# Side-chain replacements in a minibinder against Pinibacter gamma-glutamylcyclotransferase

A lone aspartate, set on a strand near aromatic and aliphatic side chains, distinguished the binding site on gamma-glutamylcyclotransferase from Pinibacter. The starting design, a 64-residue minibinder, hydrogen-bonded to it through a tryptophan.

Target sequence: MSTCLFVYGTLRKPFPAHSMIEEYFSFVCNAQIRGVLYDEGNFPAAVPTDAQLFIQGELYKLKNDDLFVDAFAKLDKYEETQSELFVRETTTVFADNNSIKAWIYWYGKSVENLDVIESGDVVEYYNNQKNKVK

Starting binder sequence: PNFEDYPEDIRELVAELAEKYRDRPDGEERFIEDLFDIGFAVWEIRIILRYYEEKYGIFPGSLR

Predicted structure:
């Protein structure tokens, strides 16, 4: 059972929601996964892909293995896994020349009508959206 | 994601801002500006606006 978490959305630095994971996890490194990122409108939404497409994110590790149940219960609630809005799974996370299995929240609904975030990077996308709100 | 699941200190900070702006003619715009200045993503601001509209009937979600 992996003790690592990959985050790509609002749980990343520098967003305020990031503080939700700070009690439970220590930052490991910047990393990437194979996937496609979409703008749902209320949140960013990742789906897995076999294509050579990548999502930018951050790899974290539990500060203590005993925190697993508490940490993931809190995250599962936030990501609404009971309704399958997001689905928690492990995936291969790439960092430099290494890879590791880590937990991720994949979007569990259709992306058919959603805009692609082509950079795969919510921080870059957020900067563009911040300018558009004006 | 729901704003009620955010950490308490963040929820209290946002509540203080909401009280500051709730009865002003330009209150929603200023609330949104302050939320961006704090560092909230646009996605988070939409969740916050939805929460306040649904729970208190204020800031009717013009960003959505």
């Amino acid at each position: 059972m992996s003790t690592c978490l990959f985050v790509y959305g609002t749980l990343r630095k520098p967003f305020p929601a990031h503080s939700m994971i700070e009690e439970y996890f220590s930052f490991v490194c910047n990393a990437q996964i194979r996937g496609v990122l979409y703008d749902e409108g209320n949140f960013p939404a990742a789906v897995p892909t076999d294509a050579q497409l990548f999502i930018q994110g951050e790899l974290y590790k539990l500060k203590n293995d005993d925190l697993f149940v508490d940490a993931f219960a809190k995250l599962d609630k936030y990501e609404e896994t009971q309704s399958e809005l997001f689905v928690r799974e492990t995936t291969t996370v790439f960092a430099d020349n290494n890879s590791i299995k880590a937990w991720i929240y994949w979007y569990g609904k259709s992306v058919e009508n959603l805009d692609v975030i082509e950079s795969g990077d919510v921080v870059e996308y957020y900067n563009n959206q911040k300018n558009k709100v004006k | 994601p729901n704003f009620e699941d955010y950490p308490e200190d963040i929820r209290e900070l946002v509540a203080e801002l909401a009280e500051k702006y709730r009865d002003r003619p330009d209150g929603e715009e200023r609330f949104i500006e302050d939320l961006f200045d704090i560092g909230f993503a646009v996605w988070e601001i939409r969740i916050i606006l939805r929460y306040y509209e649904e729970k208190y009937g204020i800031f009717p979600g013009s960003l959505r």

All structures, and every gain, loss or tie described here, were computed rather than measured. Each candidate was built on the running best and compared with it, and only replacements that improved on it were carried forward. Residues belong to the binder unless assigned to the target.

## p.Gly39Asn + p.Ala41Ser

In the loop before helix 3, Gly39 grazed target Phe15, Pro16 and Tyr126, while Ala41 packed against target Phe15 and Tyr126. The candidate outperformed the starting design in silico and became the running best. Asn39 reached target Pro14, Ser41 kept alanine's partners, and Arg50 gained a hydrogen bond to target Asn42, although Asn2 lost one to target Glu80. Fuller loop packing may have helped.

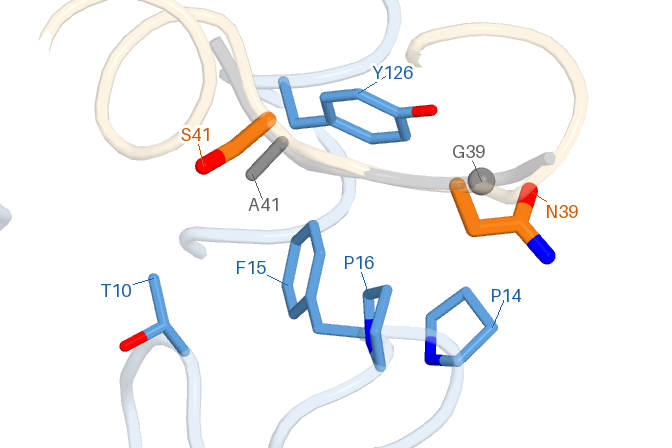
The p.Gly39Asn + p.Ala41Ser replacements beside target Pro14, Phe15 and Tyr126, with old side chains gray, new ones orange and target residues blue. Only one of the repeated predictions is pictured each time, with dashes for its possible hydrogen bonds; only those that persist from model to model count as bonds in the text.

## p.Tyr6Gln + p.Arg50Glu

Tyr6, in the N-terminal loop, lay against target Ala17 and Tyr78; Arg50, in helix 3, hydrogen-bonded to target Asn42. Replacing both was expected to reduce affinity sharply. No reliable binding pose emerged, and either the lost ring or the charge reversal could have been responsible.

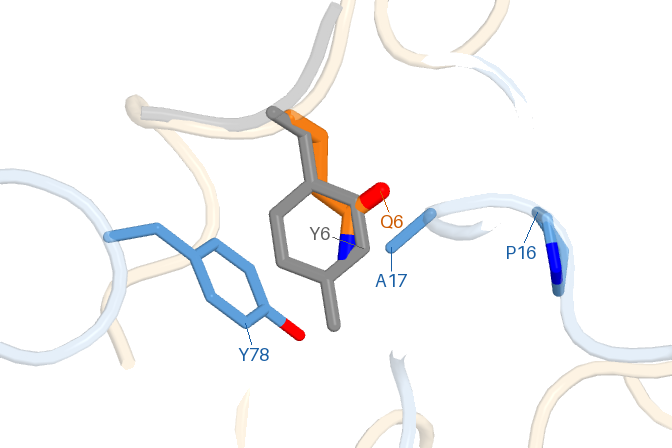
The p.Tyr6Gln replacement with target Pro16, Ala17 and Tyr78.

## p.Phe36Leu + p.Arg46Gln

Phe36 of helix 2 covered target Tyr126, Lys130 and Val133, and Arg46 of helix 3 hydrogen-bonded to the backbone of target Gly41. This pair was computed to be strongly unfavorable. Leu36 retained only target Val133, while the shorter Gln46 lost the hydrogen bond, leaving two plausible causes.

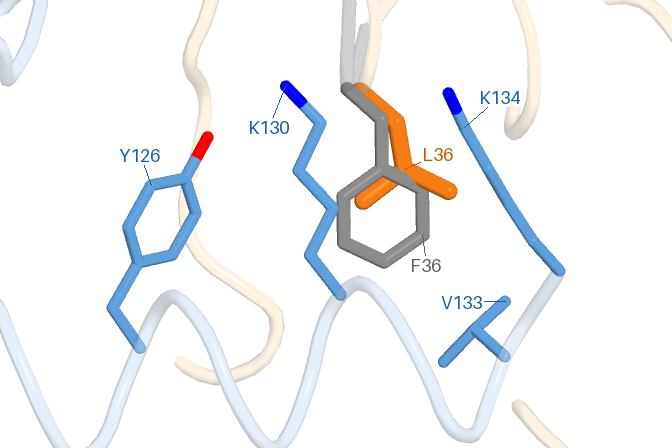
The p.Phe36Leu replacement with target Tyr126, Lys130 and Val133.

## p.Asn39Gly

Asn39 rested on target Pro14. Reverting it alone gave a candidate that underperformed in silico. Glycine merely brushed the target, suggesting that the asparagine contributed through its packing or by restraining the loop.

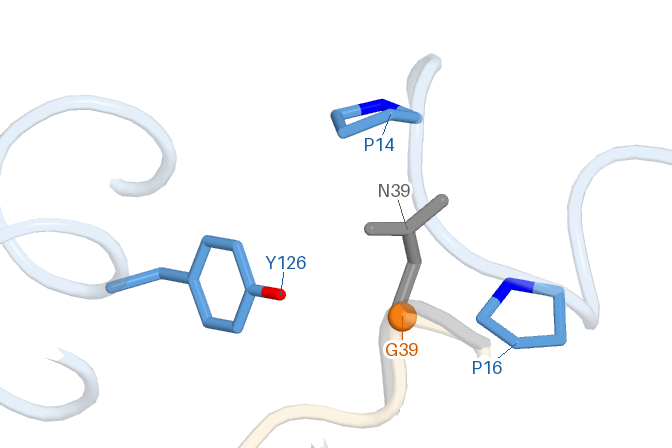
The p.Asn39Gly replacement with target Pro14, Pro16 and Tyr126.

## p.Glu44His

Glu44, in helix 3, packed against target Thr10. The histidine variant was expected to be a far weaker binder and could not be placed confidently on the target. A rigid ring was perhaps a poor substitute for a flexible, acidic side chain.

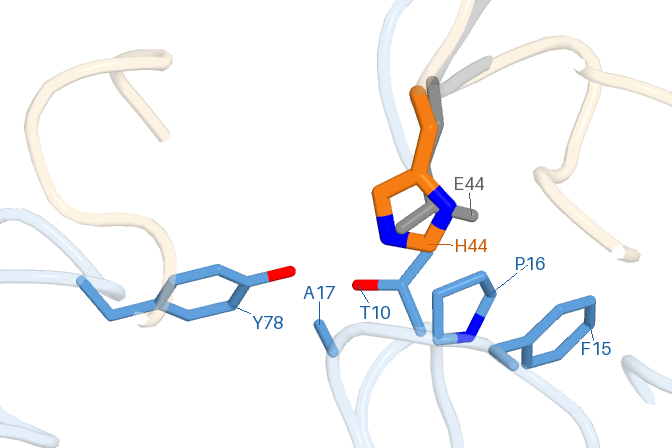
The p.Glu44His replacement with target Thr10, Pro16 and Ala17.

## p.Pro7Ala + p.Glu44Asp

Pro7, just before helix 1, contacted target Met20, and Glu44 met target Thr10. Shrinking both was computed to be unfavorable. Ala7 only skimmed target Ser19, Asp44 shifted to target Pro16, and Val42 and Trp43 each lost a contact. Aspartate preserved the charge but may have lacked reach, although the proline's removal could also explain the decline.

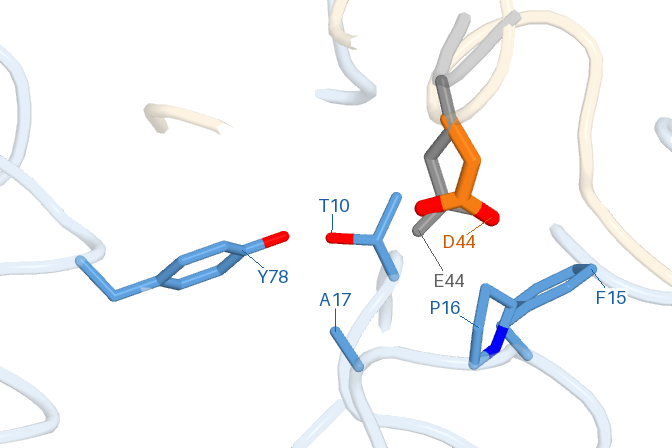
The p.Glu44Asp replacement with target Thr10, Pro16 and Ala17.

## p.Glu44Ile + p.Arg50Lys

These helix 3 replacements involved Glu44, against target Thr10, and Arg50, bonded to target Asn42. The candidate underperformed severely in silico, with no dependable pose. Lysine conserved its position's charge, making the branched, nonpolar isoleucine the likelier, though unproven, cause.

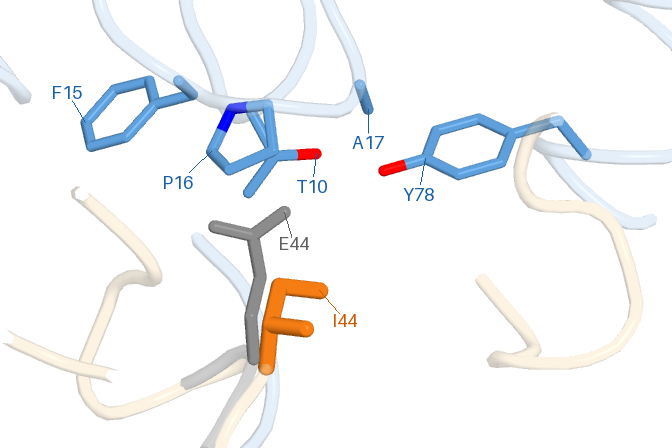
The p.Glu44Ile replacement with target Thr10, Phe15 and Ala17.

## p.Phe40Trp

The loop residue Phe40 packed against target Pro16. Enlarging its ring was expected to reduce affinity. Trp40 kept that partner and Tyr6 gained a hydrogen bond to target Tyr78, so the contacts did not explain the loss.

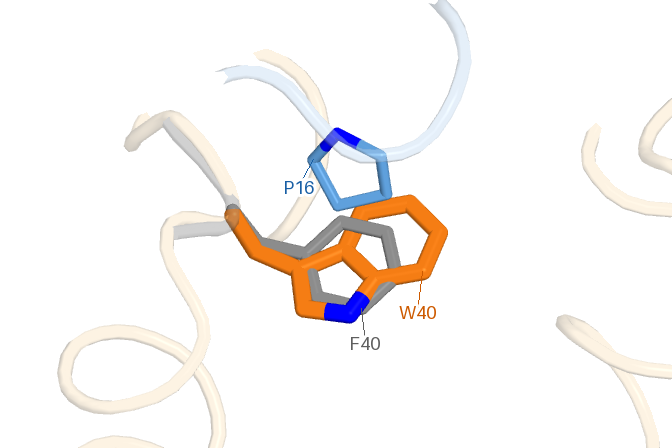
The p.Phe40Trp replacement with target Pro16.

## p.Val42Ile + p.Arg46Leu

In helix 3, Val42 leaned on target Gln129 and Arg46 bonded to the backbone of target Gly41. A much weaker binder was expected from this combination. Both new side chains made only marginal contact. Leucine cannot donate a side-chain hydrogen bond, and this second loss of the Arg46 bond strengthened the case for its importance.

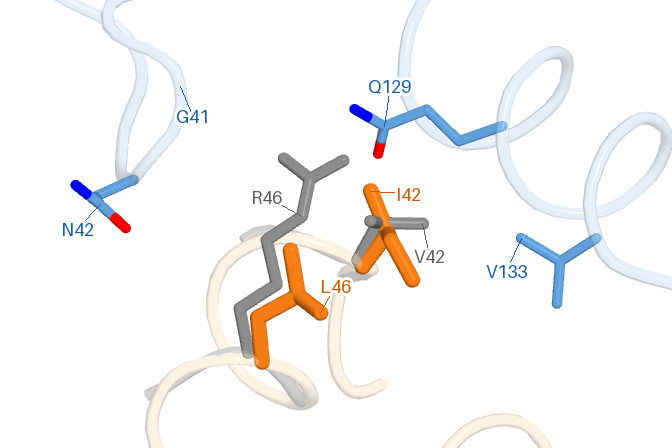
The p.Val42Ile + p.Arg46Leu replacements with target Gly41, Asn42 and Gln129.

## p.Asn2Gln

Near the N-terminus, Asn2 scarcely reached target Glu80. Lengthening it was computed to be essentially neutral, and the running best stood. Gln2 remained equally peripheral, so a longer neutral amide apparently offered nothing.

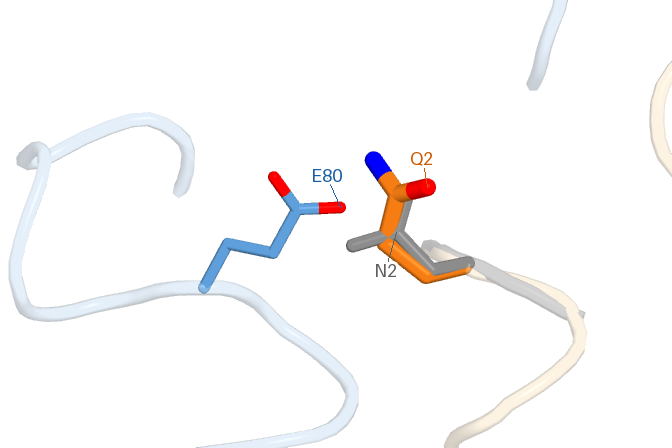
The p.Asn2Gln replacement with target Glu80.

## p.Asn2Lys + p.Phe36Leu

Asn2 lay at the fringe of target Glu80, while Phe36 spanned target Tyr126, Lys130 and Val133. Together the replacements were expected to enhance affinity, and both entered the running best. Lys2 packed against target Glu80, plausibly aided by their opposite charges, and Leu36 held target Lys130 and Val133. Neither replacement was isolated, but leucine's acceptability here pointed to p.Arg46Gln as the earlier liability.

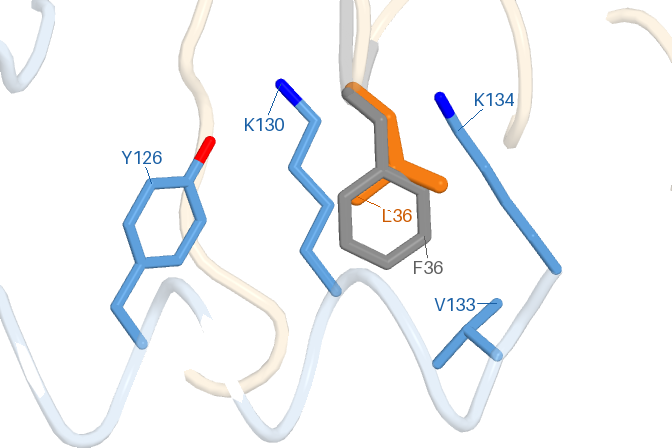
The p.Phe36Leu replacement with target Tyr126, Lys130 and Val133.

## p.Ile10Ala + p.Ser41Asp

Ile10 of helix 1 touched target Pro16, and Ser41 sat against target Phe15 and Tyr126. The result was computed to be highly unfavorable, and its pose was uncertain. Placing a carboxylate against aromatic rings may have been costly, as may trimming position 10.

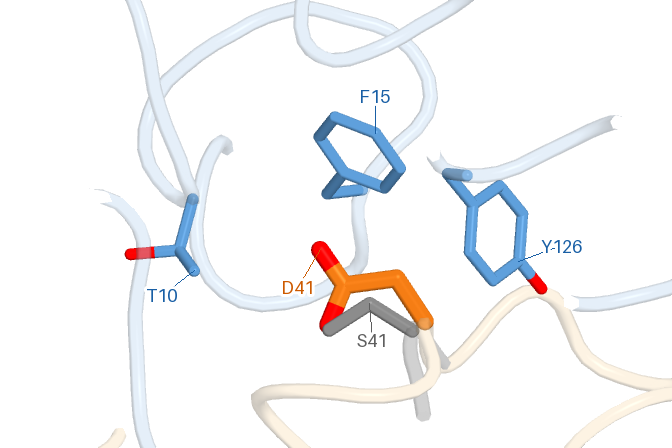
The p.Ser41Asp replacement with target Thr10, Phe15 and Tyr126.

## p.Phe40Gly + p.Glu44Ile

Phe40 and Glu44 packed against target Pro16 and Thr10, respectively. In silico, this candidate underperformed by a wide margin. No credible complex formed, as with the previous Ile44 variant, so the cost of deleting the phenyl ring could not be separated.

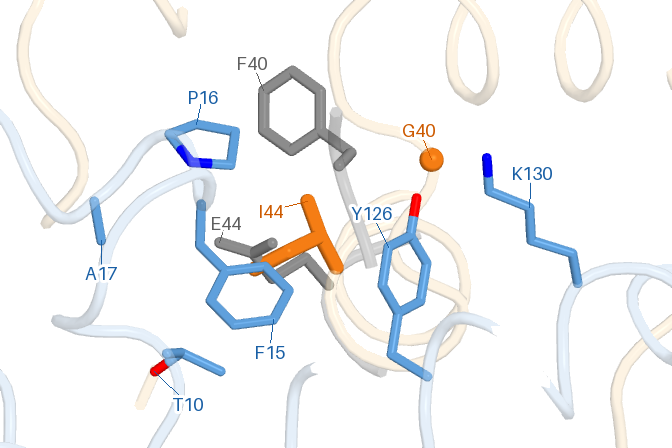
The p.Phe40Gly + p.Glu44Ile replacements with target Thr10, Phe15 and Pro16.

## p.Ile10Asn

Ile10 made a nonpolar contact with target Pro16. The asparagine variant was expected to be a stronger binder and became the running best. Asn10 kept the packing and added hydrogen bonds to the backbone of target Pro16 and Ala17, probably satisfying polar groups that isoleucine could not. Asp9 also bonded to target Ser19, and Ile47 met target Asn42.

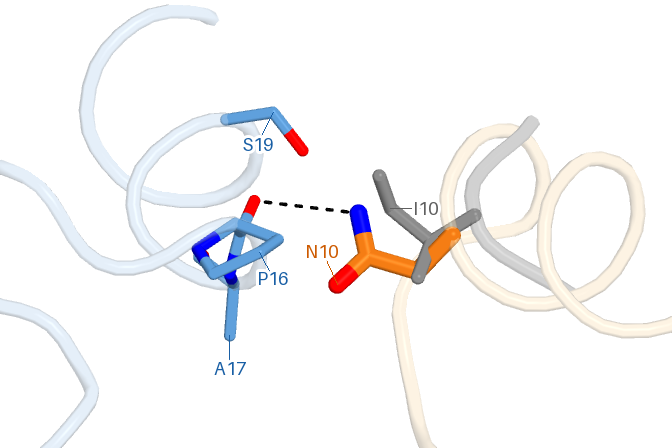
The p.Ile10Asn replacement with target Pro16, Ala17 and Ser19.

## p.Ser41Leu + p.Val42Glu

Ser41 adjoined target Phe15 and Tyr126, and Val42 adjoined target Gln129. Reduced affinity was expected for this candidate. Leu41 additionally reached target Thr10, but Glu42 made little contact, Leu36 lost target Val133 and Lys134, and the salt bridge from Asp37 to target Lys134 disappeared. Either larger side chain might have displaced helix 2.

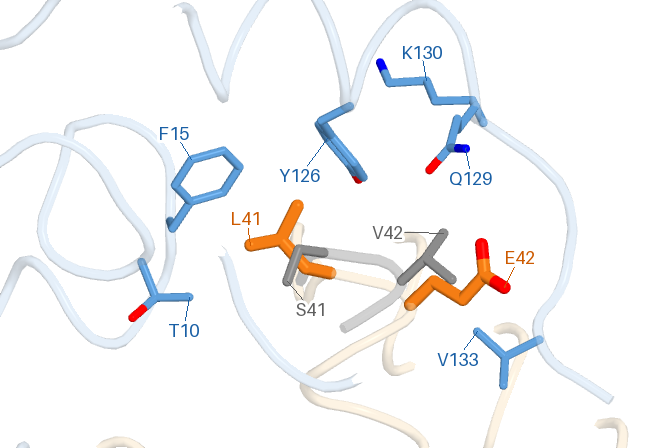
The p.Ser41Leu + p.Val42Glu replacements with target Phe15, Tyr126 and Gln129.

## p.Ile32Leu + p.Ile47Ala

Ile32 of helix 2 hardly met target Val133, whereas Ile47 of helix 3 packed against target Asn42. The candidate underperformed the running best in silico. Neither new residue kept a steady contact, and Asp5 exchanged its salt bridge to target Lys77 for proximity to the like-charged target Glu80. Lost packing and poorer charge pairing may both have contributed.

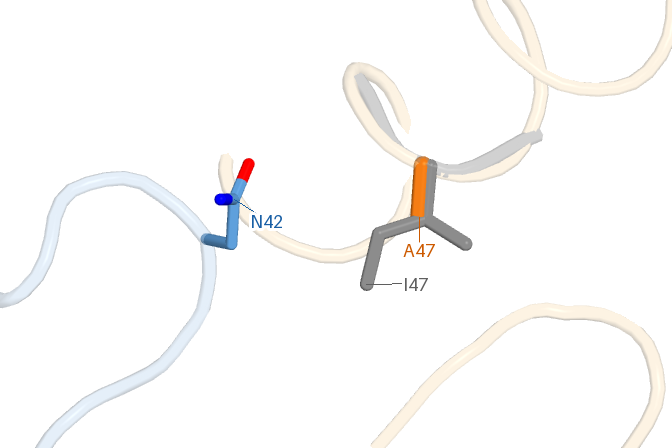
The p.Ile47Ala replacement with target Asn42.

## p.Ser41Tyr

Ser41 occupied the space beside target Phe15 and Tyr126. Tyrosine there was computed to be unfavorable. It extended to target Gln129, but Val42 lost that partner, and Leu36 and Asp37 both lost target Lys134. As with leucine, bulk at this position seemed to cost neighboring contacts.

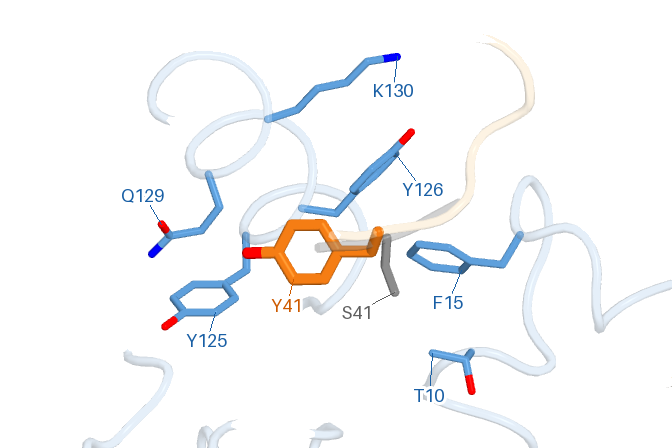
The p.Ser41Tyr replacement with target Phe15, Tyr126 and Gln129.

## p.Asp37Arg + p.Phe40Glu

Asp37 of helix 2 formed a salt bridge with target Lys134, and Phe40 lay on target Pro16. The pair was expected to reduce affinity greatly. Arg37, now matching the lysine's charge, had no lasting contact. Glu40 stayed on the proline and gained a backbone hydrogen bond to target Tyr126, but Asn10 lost both its bonds to the target backbone. Either charge change could have disturbed the interface.

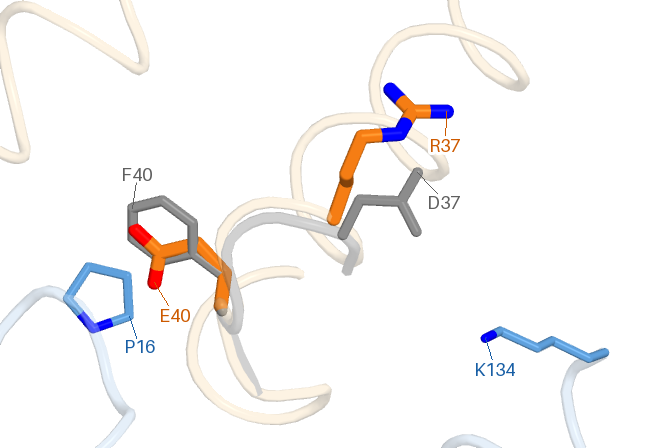
The p.Asp37Arg + p.Phe40Glu replacements with target Pro16 and Lys134.

## The resulting design

The overall best carried p.Asn2Lys + p.Ile10Asn + p.Phe36Leu + p.Gly39Asn + p.Ala41Ser. It far outperformed the starting design in silico, with a confidently predicted interface.

Final binder sequence: PKFEDYPEDNRELVAELAEKYRDRPDGEERFIEDLLDINFSVWEIRIILRYYEEKYGIFPGSLR

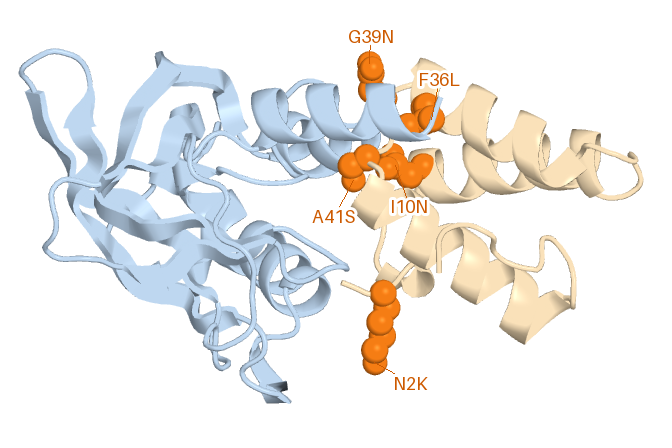
The final complex, with the target pale blue, the binder pale orange and side chains differing from the start as orange spheres.

## What the predictions favored

The modelled interface centered on Trp43, which hydrogen-bonded to target Asp39 and packed among target Phe43, Pro44, Ile117, Val122 and Tyr125; it was never varied. Single replacements supported asparagine at position 10 for the backbone of target Pro16 and Ala17, asparagine at 39 for target Pro14, phenylalanine over tryptophan at 40, a small side chain at 41, and glutamate over histidine at 44.

Paired replacements gave less direct support to Arg46 and Arg50 as hydrogen-bond donors to target Gly41 and Asn42, and to nonpolar packing by Tyr6, Pro7, Leu36, Val42 and Ile47. At the edges, the predictions favored complementary charges: Lys2, Asp5 and Asp37 opposite target Glu80, Lys77 and Lys134. They argued against replacing Glu44 or Arg46, placing bulk at 41, introducing acids at 40 or 41, and bringing like charges together.